# A nanobody against a RelE/ParE family toxin, swap by swap

Target, a bacterial type II toxin-antitoxin system toxin of the RelE/ParE family: MRPRHKYEVKIMPHATRSLKKLNRDRELLERIDREIQSLVENPRPQGCKKLRSSKHDNLYRLRVGDWRILYAIEDDKLIVLILEVVRRDSAYIDI

Starting nanobody: DVQLQASGGGSVQAGGSLRLSCVASQNIASSYNTGWYRQVPGSQRERVALIFGDAPLYAGSVEGRFTISRDNAKNSIYLQMNNLKPEDSAVYYCRASVGQVYWGQGTQVTVSS

Co-folded model of the target and the binder:
């Protein structure tokens, strides 16, 4: 997919709290940052997965090693909302 | 392209303070990961302080001594550096993420005993 516009990324409060907990894992933070940065150019990169939700139709996840970045895409506003950063075996924000 | 101009470095005695500034050539309010790295010759560039979203994240070695801030109206990023130590000597680079990652040219900080 080749989007013609760049998306603004916003880090939502729950994701901010998760990132603060990861503060001492320098390498993981750098990998997460690199993956988030890639969403600016293409919010649906190879390896993303659209999540099924009865409440929302714009939720996606992207894997970073043992971790996942949960995000929402608002195409009409060109915004990506980073909702959560969780370990692969953790609960999601809304199922 | 965004250009970042870092300034405020210099020489200071241990225990002293410096304030680094970084001015962007255009608006950086949308940058989700903004801050400062430093590098000593022969080592990799290391994180000092970042504003990730709205959260400041500090390296353990500077926590409690350094304060990062940003002023979006002035397209500027600041690092207040207090109680400086010789091990803080490095070239300090500012960083912003706007469409892509941009780096400043660096400003030298030298802390003597």

The site combined a strand of the toxin (Glu8 to Ile11), a helical stretch from Thr16 to Val40, and a loop interrupting it at Asn23 and Arg24. It offered hydrophobic side chains such as Ile11, Leu19 and Ile36 beside the polar Asp33 and Gln37. Both chains are numbered sequentially, with no antibody numbering scheme.

Every structure and outcome here was computed, and no affinity was measured. A script chose the swaps, all in the nanobody, and each candidate was compared with the parent sequence, the best design up to that point.

## The aromatic residues and the toxin's Asp33

The first candidate, Y32F/F52L, was predicted to bind far more weakly. In the parent, CDR1's Tyr32 lay against the toxin's Val9, Ile11, Ile36 and Gln37 and hydrogen-bonded to Asp33 and Gln37, while CDR2's Phe52 covered Ile11, Leu19, Asp33 and Ile36. The variant had no reliable placement. Losing either the hydroxyl or the ring at 52 could have been responsible.

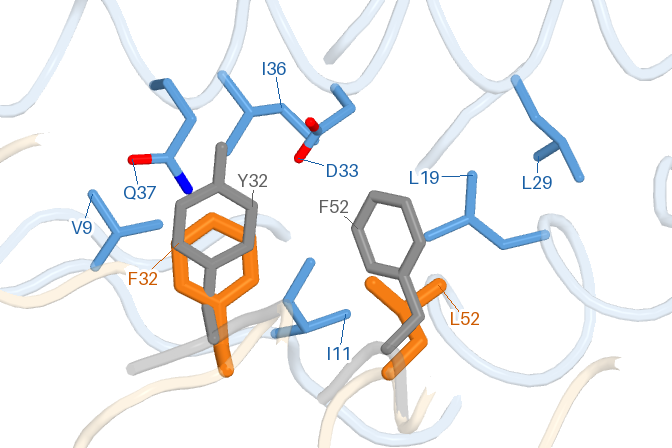
Y32F/F52L near the toxin's Ile11, Leu19, Asp33 and Gln37, with old side chains gray, new ones orange and target residues blue. Dashes in these pictures mark polar contacts in a single prediction; only those that persist from model to model count as bonds in the text.

Y32W/S97R was expected to help, and it became the parent sequence. Trp32 gave up tyrosine's hydrogen bonds but covered the same patch and Asp33 too. In CDR3, Ser97 had only grazed the toxin's Gln37, whereas Arg97 hydrogen-bonded to it and formed a salt bridge with Asp33. The nanobody's Tyr37 also gained a hydrogen bond to the target's Glu30, while Val101 left Gln37. The broader ring and the new charge pair were both plausible contributors.

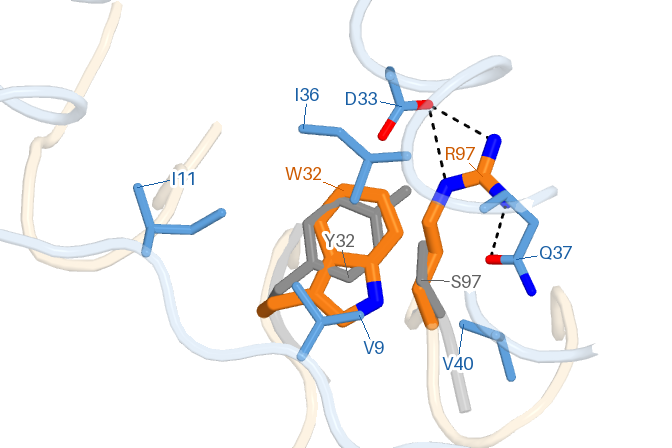
Y32W/S97R beside the target's Val9, Ile11, Asp33, Ile36 and Gln37.

For F52A/D54T/Y58S/R95N, the prediction was much weaker binding, with no dependable pose. The swaps removed Phe52's ring and the charge through which Arg95 paired with the toxin's Asp33, either a likely cost. Asp54 had only brushed the target's Thr16, and Tyr58 had bonded to Asn23 through its backbone.

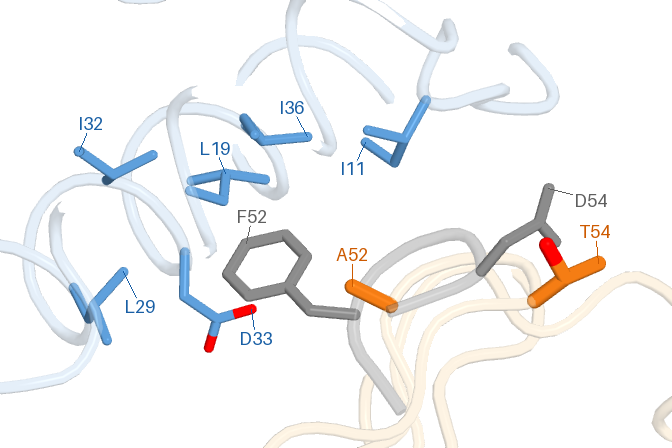
F52A/D54T laid onto the earlier design's pose, near the target's Ile11, Leu19, Leu29 and Ile36.

W32M/D54Y was expected to hurt badly. Methionine is hydrophobic, but lacks the rigid, flat face that Trp32 presented to the toxin's Val9, Ile11 and Ile36. Tyrosine meanwhile added bulk to CDR2 near the target's Thr16. The complex was too uncertain to tell these effects apart.

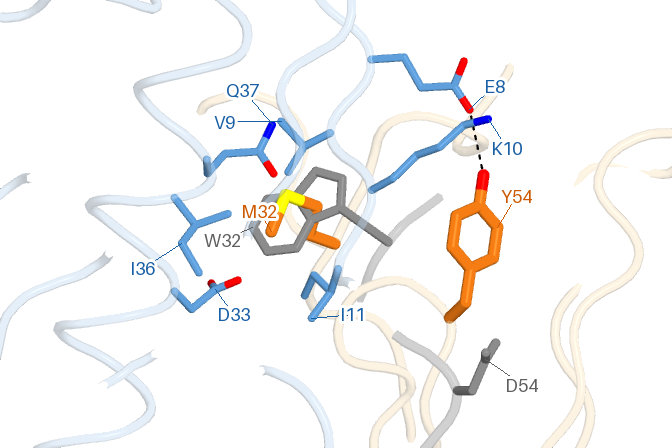
W32M/D54Y with the toxin's Val9, Ile11, Asp33, Ile36 and Gln37.

F52W/R95K was also predicted to bind far more weakly, and no convincing arrangement emerged. Both swaps kept the chemical class but changed the shape. Tryptophan may have been too large for Phe52's place by the toxin's Leu19 and Ile36, or lysine may have been a poor stand-in for arginine's forked grip on Asp33.

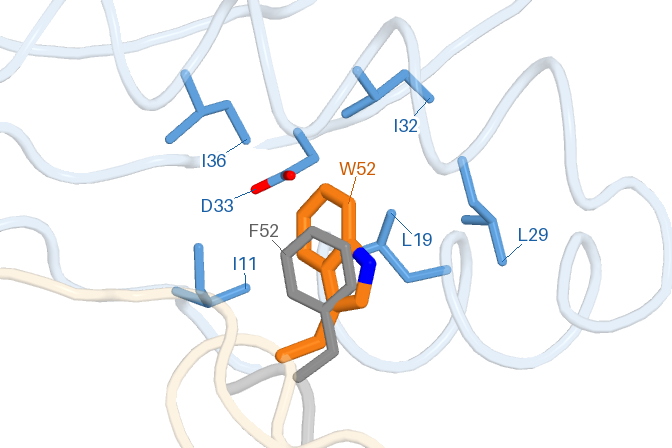
F52W among the target's Ile11, Leu19, Leu29, Asp33 and Ile36.

## The CDR loops near Thr16 and Glu8

Tighter binding was predicted for D54G/V98I, which was carried forward. Residue 54 still only skimmed the toxin's Thr16, and residue 98 made no lasting contact before or after. The shifts came elsewhere: Trp32 hydrogen-bonded to the target's Asp33, Asn33 settled against that same residue, and Phe52 traded Ile36 for Leu29. Ser30 left Glu8, and Arg97 kept its salt bridge with less close packing. Glycine may have eased the CDR2 turn, though neither swap was tested alone.

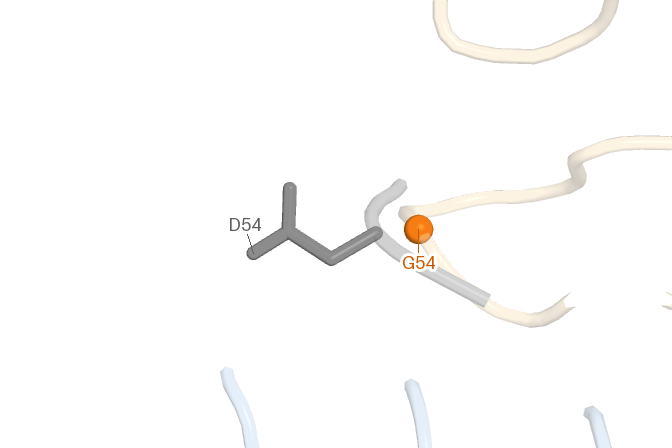
D54G, with no target residue close enough to be drawn.

A29S/S30N was expected to hurt severely, leaving the nanobody without a credible position. Neither of the original CDR1 residues had been in steady contact with the toxin, so the contacts did not explain this result.

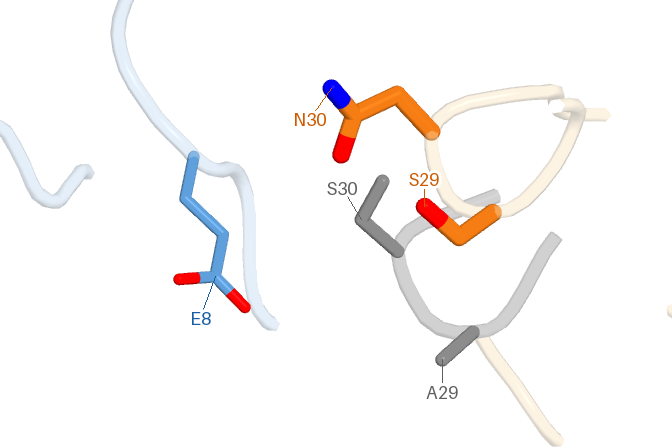
A29S/S30N near the target's Glu8.

Next came N33T/G53S/G54F/Y58Q, predicted to bind much more weakly. The nanobody's Asn33 had hydrogen-bonded to the toxin's Asp33, and the backbones of Gly53 and Tyr58 to Thr16 and Asn23. No trustworthy pose remained. Threonine may have been too short to reach, or replacing both glycines may have strained the turn.

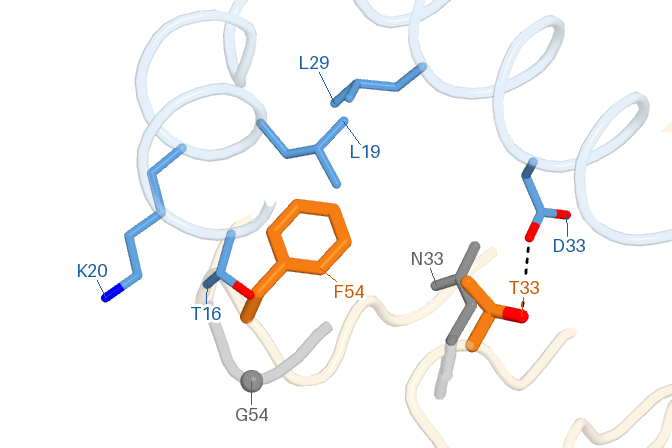
N33T/G54F with the toxin's Thr16, Leu19, Lys20 and Asp33.

With W32R/G53N, binding was expected to weaken sharply, and the docking was unresolved. Trp32 had covered the toxin's Val9, Ile11, Ile36 and Val40, an oily surface that probably suits a charged arginine poorly. Asparagine also put a side chain where Gly53's backbone had approached Thr16.

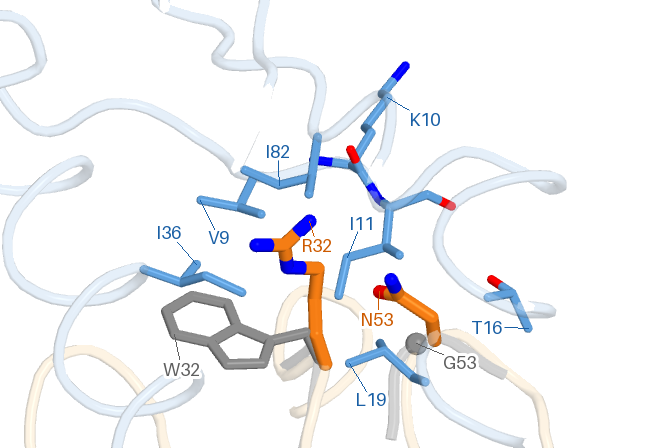
W32R/G53N laid onto the earlier design's pose, near the target's Val9, Ile11, Thr16 and Ile36.

G53Q/Y58H was predicted to hurt greatly and gave no clear binding mode. Both original residues had used backbone atoms to hydrogen-bond to the toxin, at Thr16 and Asn23. Such bonds can survive a swap in principle, so crowding or a change in CDR2's shape was a plausible cause.

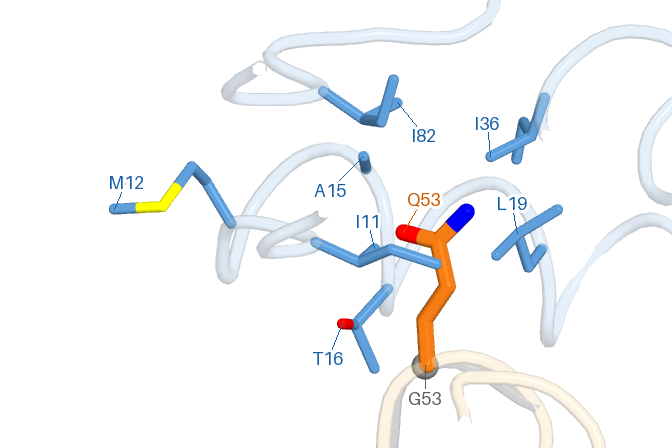
G53Q laid onto the earlier design's pose, beside the toxin's Ile11, Ala15, Thr16 and Leu19.

## The strand edge and the central patch

S30N/T34V left predicted binding about the same, and the parent stayed. Asn30, longer than serine, just reached the toxin's Glu8, while residue 34 had no steady contact as threonine or valine. Asparagine at 30 was evidently tolerable in this pairing.

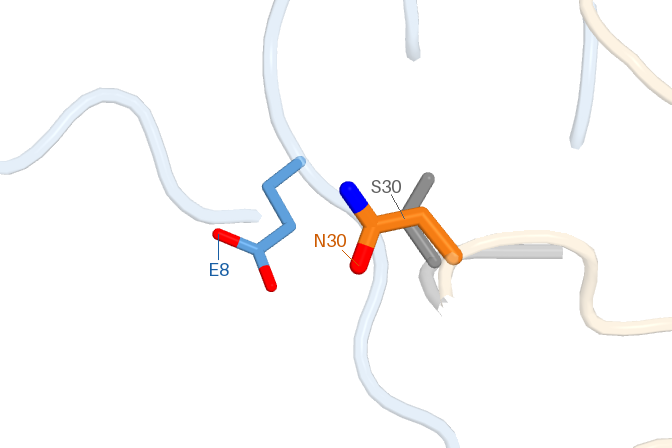
S30N near the target's Glu8.

S30N/V101L was likewise expected to make little difference and was not kept. Asn30 now rested against the toxin's Glu8, while CDR3's residue 101 stayed off the target. Phe52 gained Ile36 and Leu57 gained Leu29, but Trp32 lost Val40 and exchanged its hydrogen bond to Asp33 for plain contact. These shifts may have canceled out.

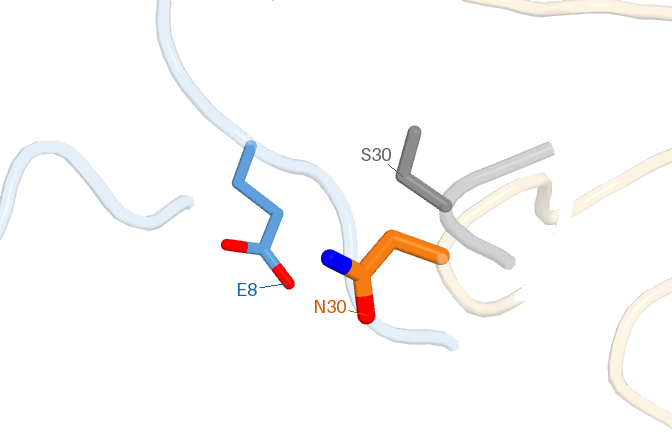
S30N alongside the toxin's Glu8.

W32Y/R97S, which restored two starting residues, was predicted to bind more weakly. Tyr32 recovered its hydrogen bonds to the toxin's Asp33 and Gln37 but did not reach Val40. Ser97 lost the salt bridge to Asp33 and hardly met Gln37. The result supported Trp32 and Arg97 as a pair, without showing which mattered more.

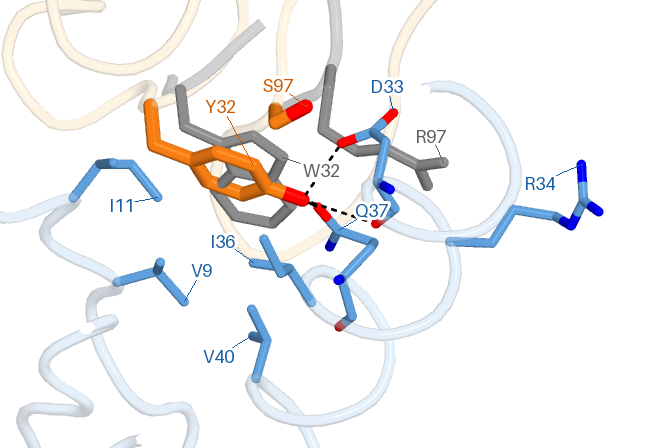
W32Y/R97S with the target's Ile11, Asp33, Ile36, Gln37 and Val40.

The candidate S30N/Q100R was expected to hurt. Asn30 made only glancing contact with the toxin's Glu8, residue 100 stayed clear of the target, and Phe52 even regained Ile36. The contacts offered no explanation, though the extra positive charge in CDR3 had found no partner on the toxin.

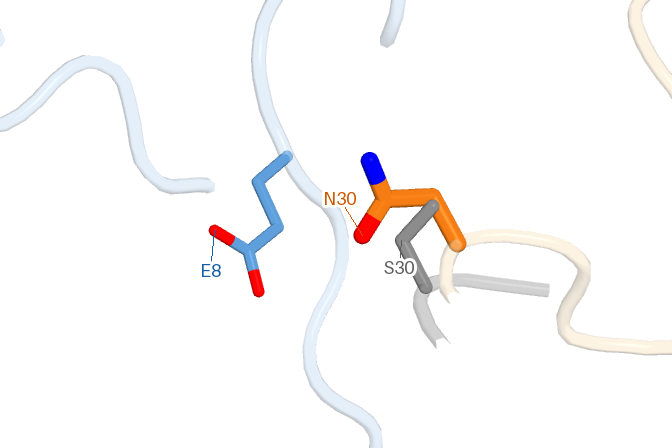
S30N and the target's Glu8.

A large drop in binding was predicted for F52Y/G53L, which could not be placed reliably. Phe52 had sat among the toxin's Ile11, Leu19, Leu29 and Asp33, where an added hydroxyl might be awkward to bury. Leucine at 53 may also have crowded the backbone's approach to Thr16, as other side chains there might have done.

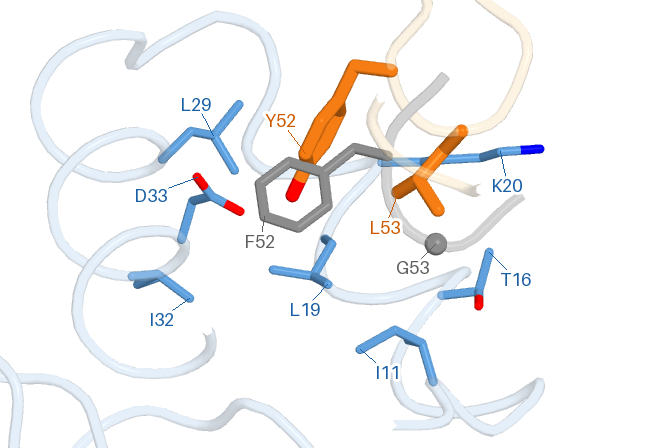
F52Y/G53L near the toxin's Ile11, Thr16, Leu19 and Leu29.

A29S/S30N/P56L/V101L was predicted to bind more tightly and became the parent sequence. Asn30 both touched and hydrogen-bonded to the toxin's Glu8, while the other swapped residues had no steady target contact. In CDR2, Gly54's backbone bonded to Thr16, Leu57 reached Leu29, and Phe52 traded Ile11 for Ile36. Trp32 lost its hydrogen bond to Asp33.

Removing Pro56 may have let CDR2 resettle, but that swap was never isolated. A29S/S30N had fared very poorly by itself, so its effect apparently depended on the surrounding sequence.

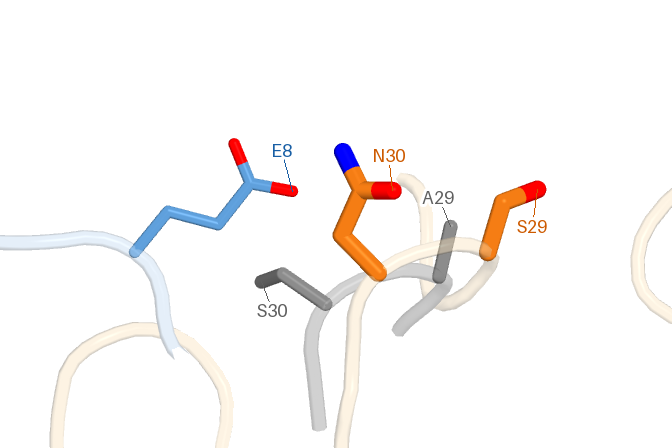
A29S/S30N beside the toxin's Glu8.

## Around the toxin's Asn23 and Leu29

L57D/G99A was expected to hurt heavily, and its pose was uncertain. Leu57 had nestled against the toxin's Asn23 and Leu29, where aspartate would risk burying a charge. Alanine also added a methyl group where Gly99 in CDR3 had made a backbone hydrogen bond to Gln37.

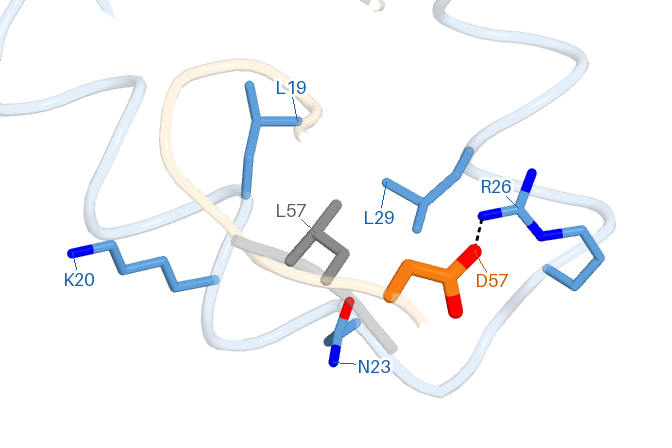
L57D near the target's Leu19, Lys20, Asn23 and Leu29.

N30K/A55V/L57Q/G99L was predicted to bind far more weakly. Lys30 formed a salt bridge with the toxin's Glu8, Val55 added Leu19 to alanine's contact with Lys20, and Leu99 kept the backbone bond to Gln37. However, Gln57 scarcely met Asn23 and Leu29, and the framework residues Tyr37 and Arg47 lost their hydrogen bonds to the target's Glu30 and Asn23. Loosening on this side probably outweighed the new charge pair.

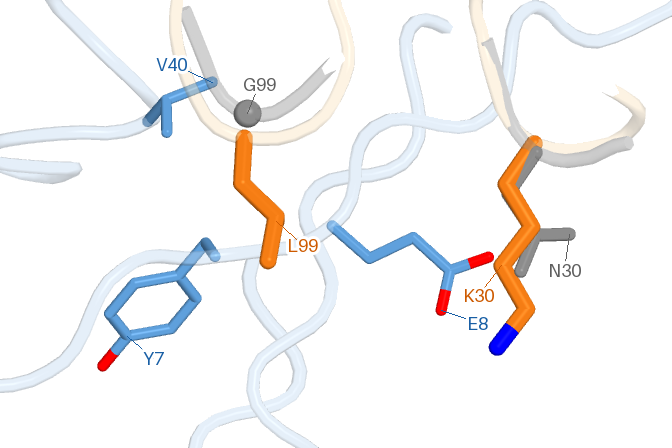
N30K/G99L with the toxin's Tyr7, Glu8 and Val40.

L57A/Y58R was expected to bind much more weakly, with no settled placement. Alanine was probably too short to replace Leu57 against the toxin's Asn23 and Leu29. Arginine at 58, whose backbone had bonded to Asn23, may also have been unwelcome near the target's Lys20 and Arg24.

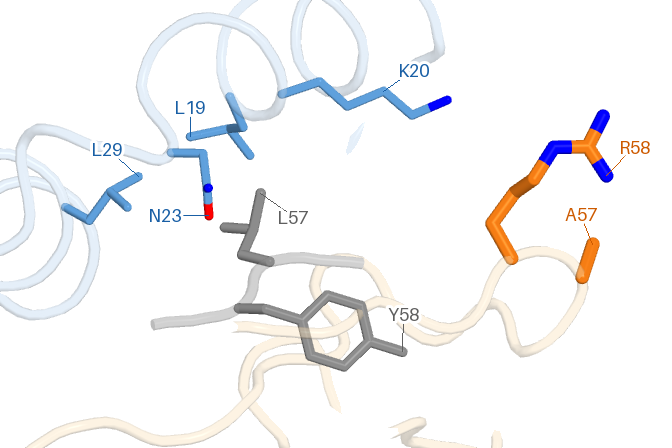
L57A/Y58R laid onto the earlier design's pose, near the toxin's Lys20, Asn23 and Leu29.

## The whole interface

The best design combined Y32W/S97R, D54G/V98I and A29S/S30N/P56L/V101L. It had a confidently modelled interface and was predicted to bind far more tightly than the starting nanobody.

Final sequence: DVQLQASGGGSVQAGGSLRLSCVASQNISNSWNTGWYRQVPGSQRERVALIFGGALLYAGSVEGRFTISRDNAKNSIYLQMNNLKPEDSAVYYCRARIGQLYWGQGTQVTVSS

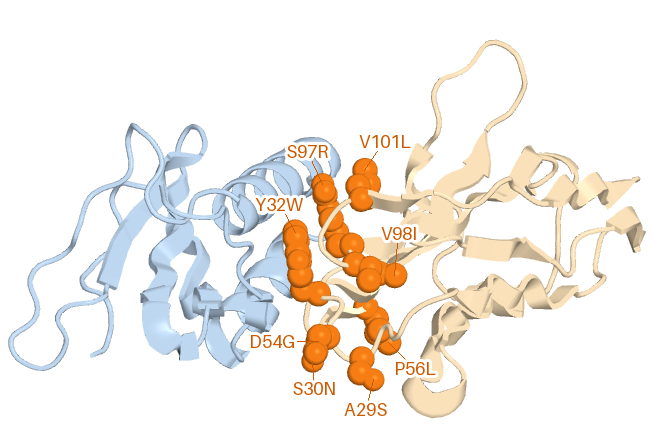
The final complex, with the target pale blue, the nanobody pale orange and side chains that differ from the start as orange spheres.

The predictions favored an aromatic core: the nanobody's Trp32 over the toxin's Val9, Ile11 and Ile36, and Phe52 against Leu19, Leu29 and Ile36, with the hydrophobic Leu57 extending the cover to Asn23 and Leu29. Beside this core, they favored arginines at 95 and 97 for the target's Asp33, which also took a hydrogen bond from the nanobody's Asn33. Arg95 additionally paired with the toxin's Glu30, and Arg97 bonded to Gln37.

At the rim, the favored design joined Asn30 to the toxin's Glu8, Tyr37 to Glu30, Arg47 to Asn23 and Glu63 to Arg24. The backbones of Gly54, Tyr58 and Gly99 bonded to the target's Thr16, Asn23 and Gln37.

The predictions argued against a nonaromatic residue or phenylalanine at 32, a short or polar one at 57, bulk at 54, and replacing Phe52, Gly53, Tyr58, Arg95 or Gly99. Since every swap came with others, these warnings are inferences from combinations.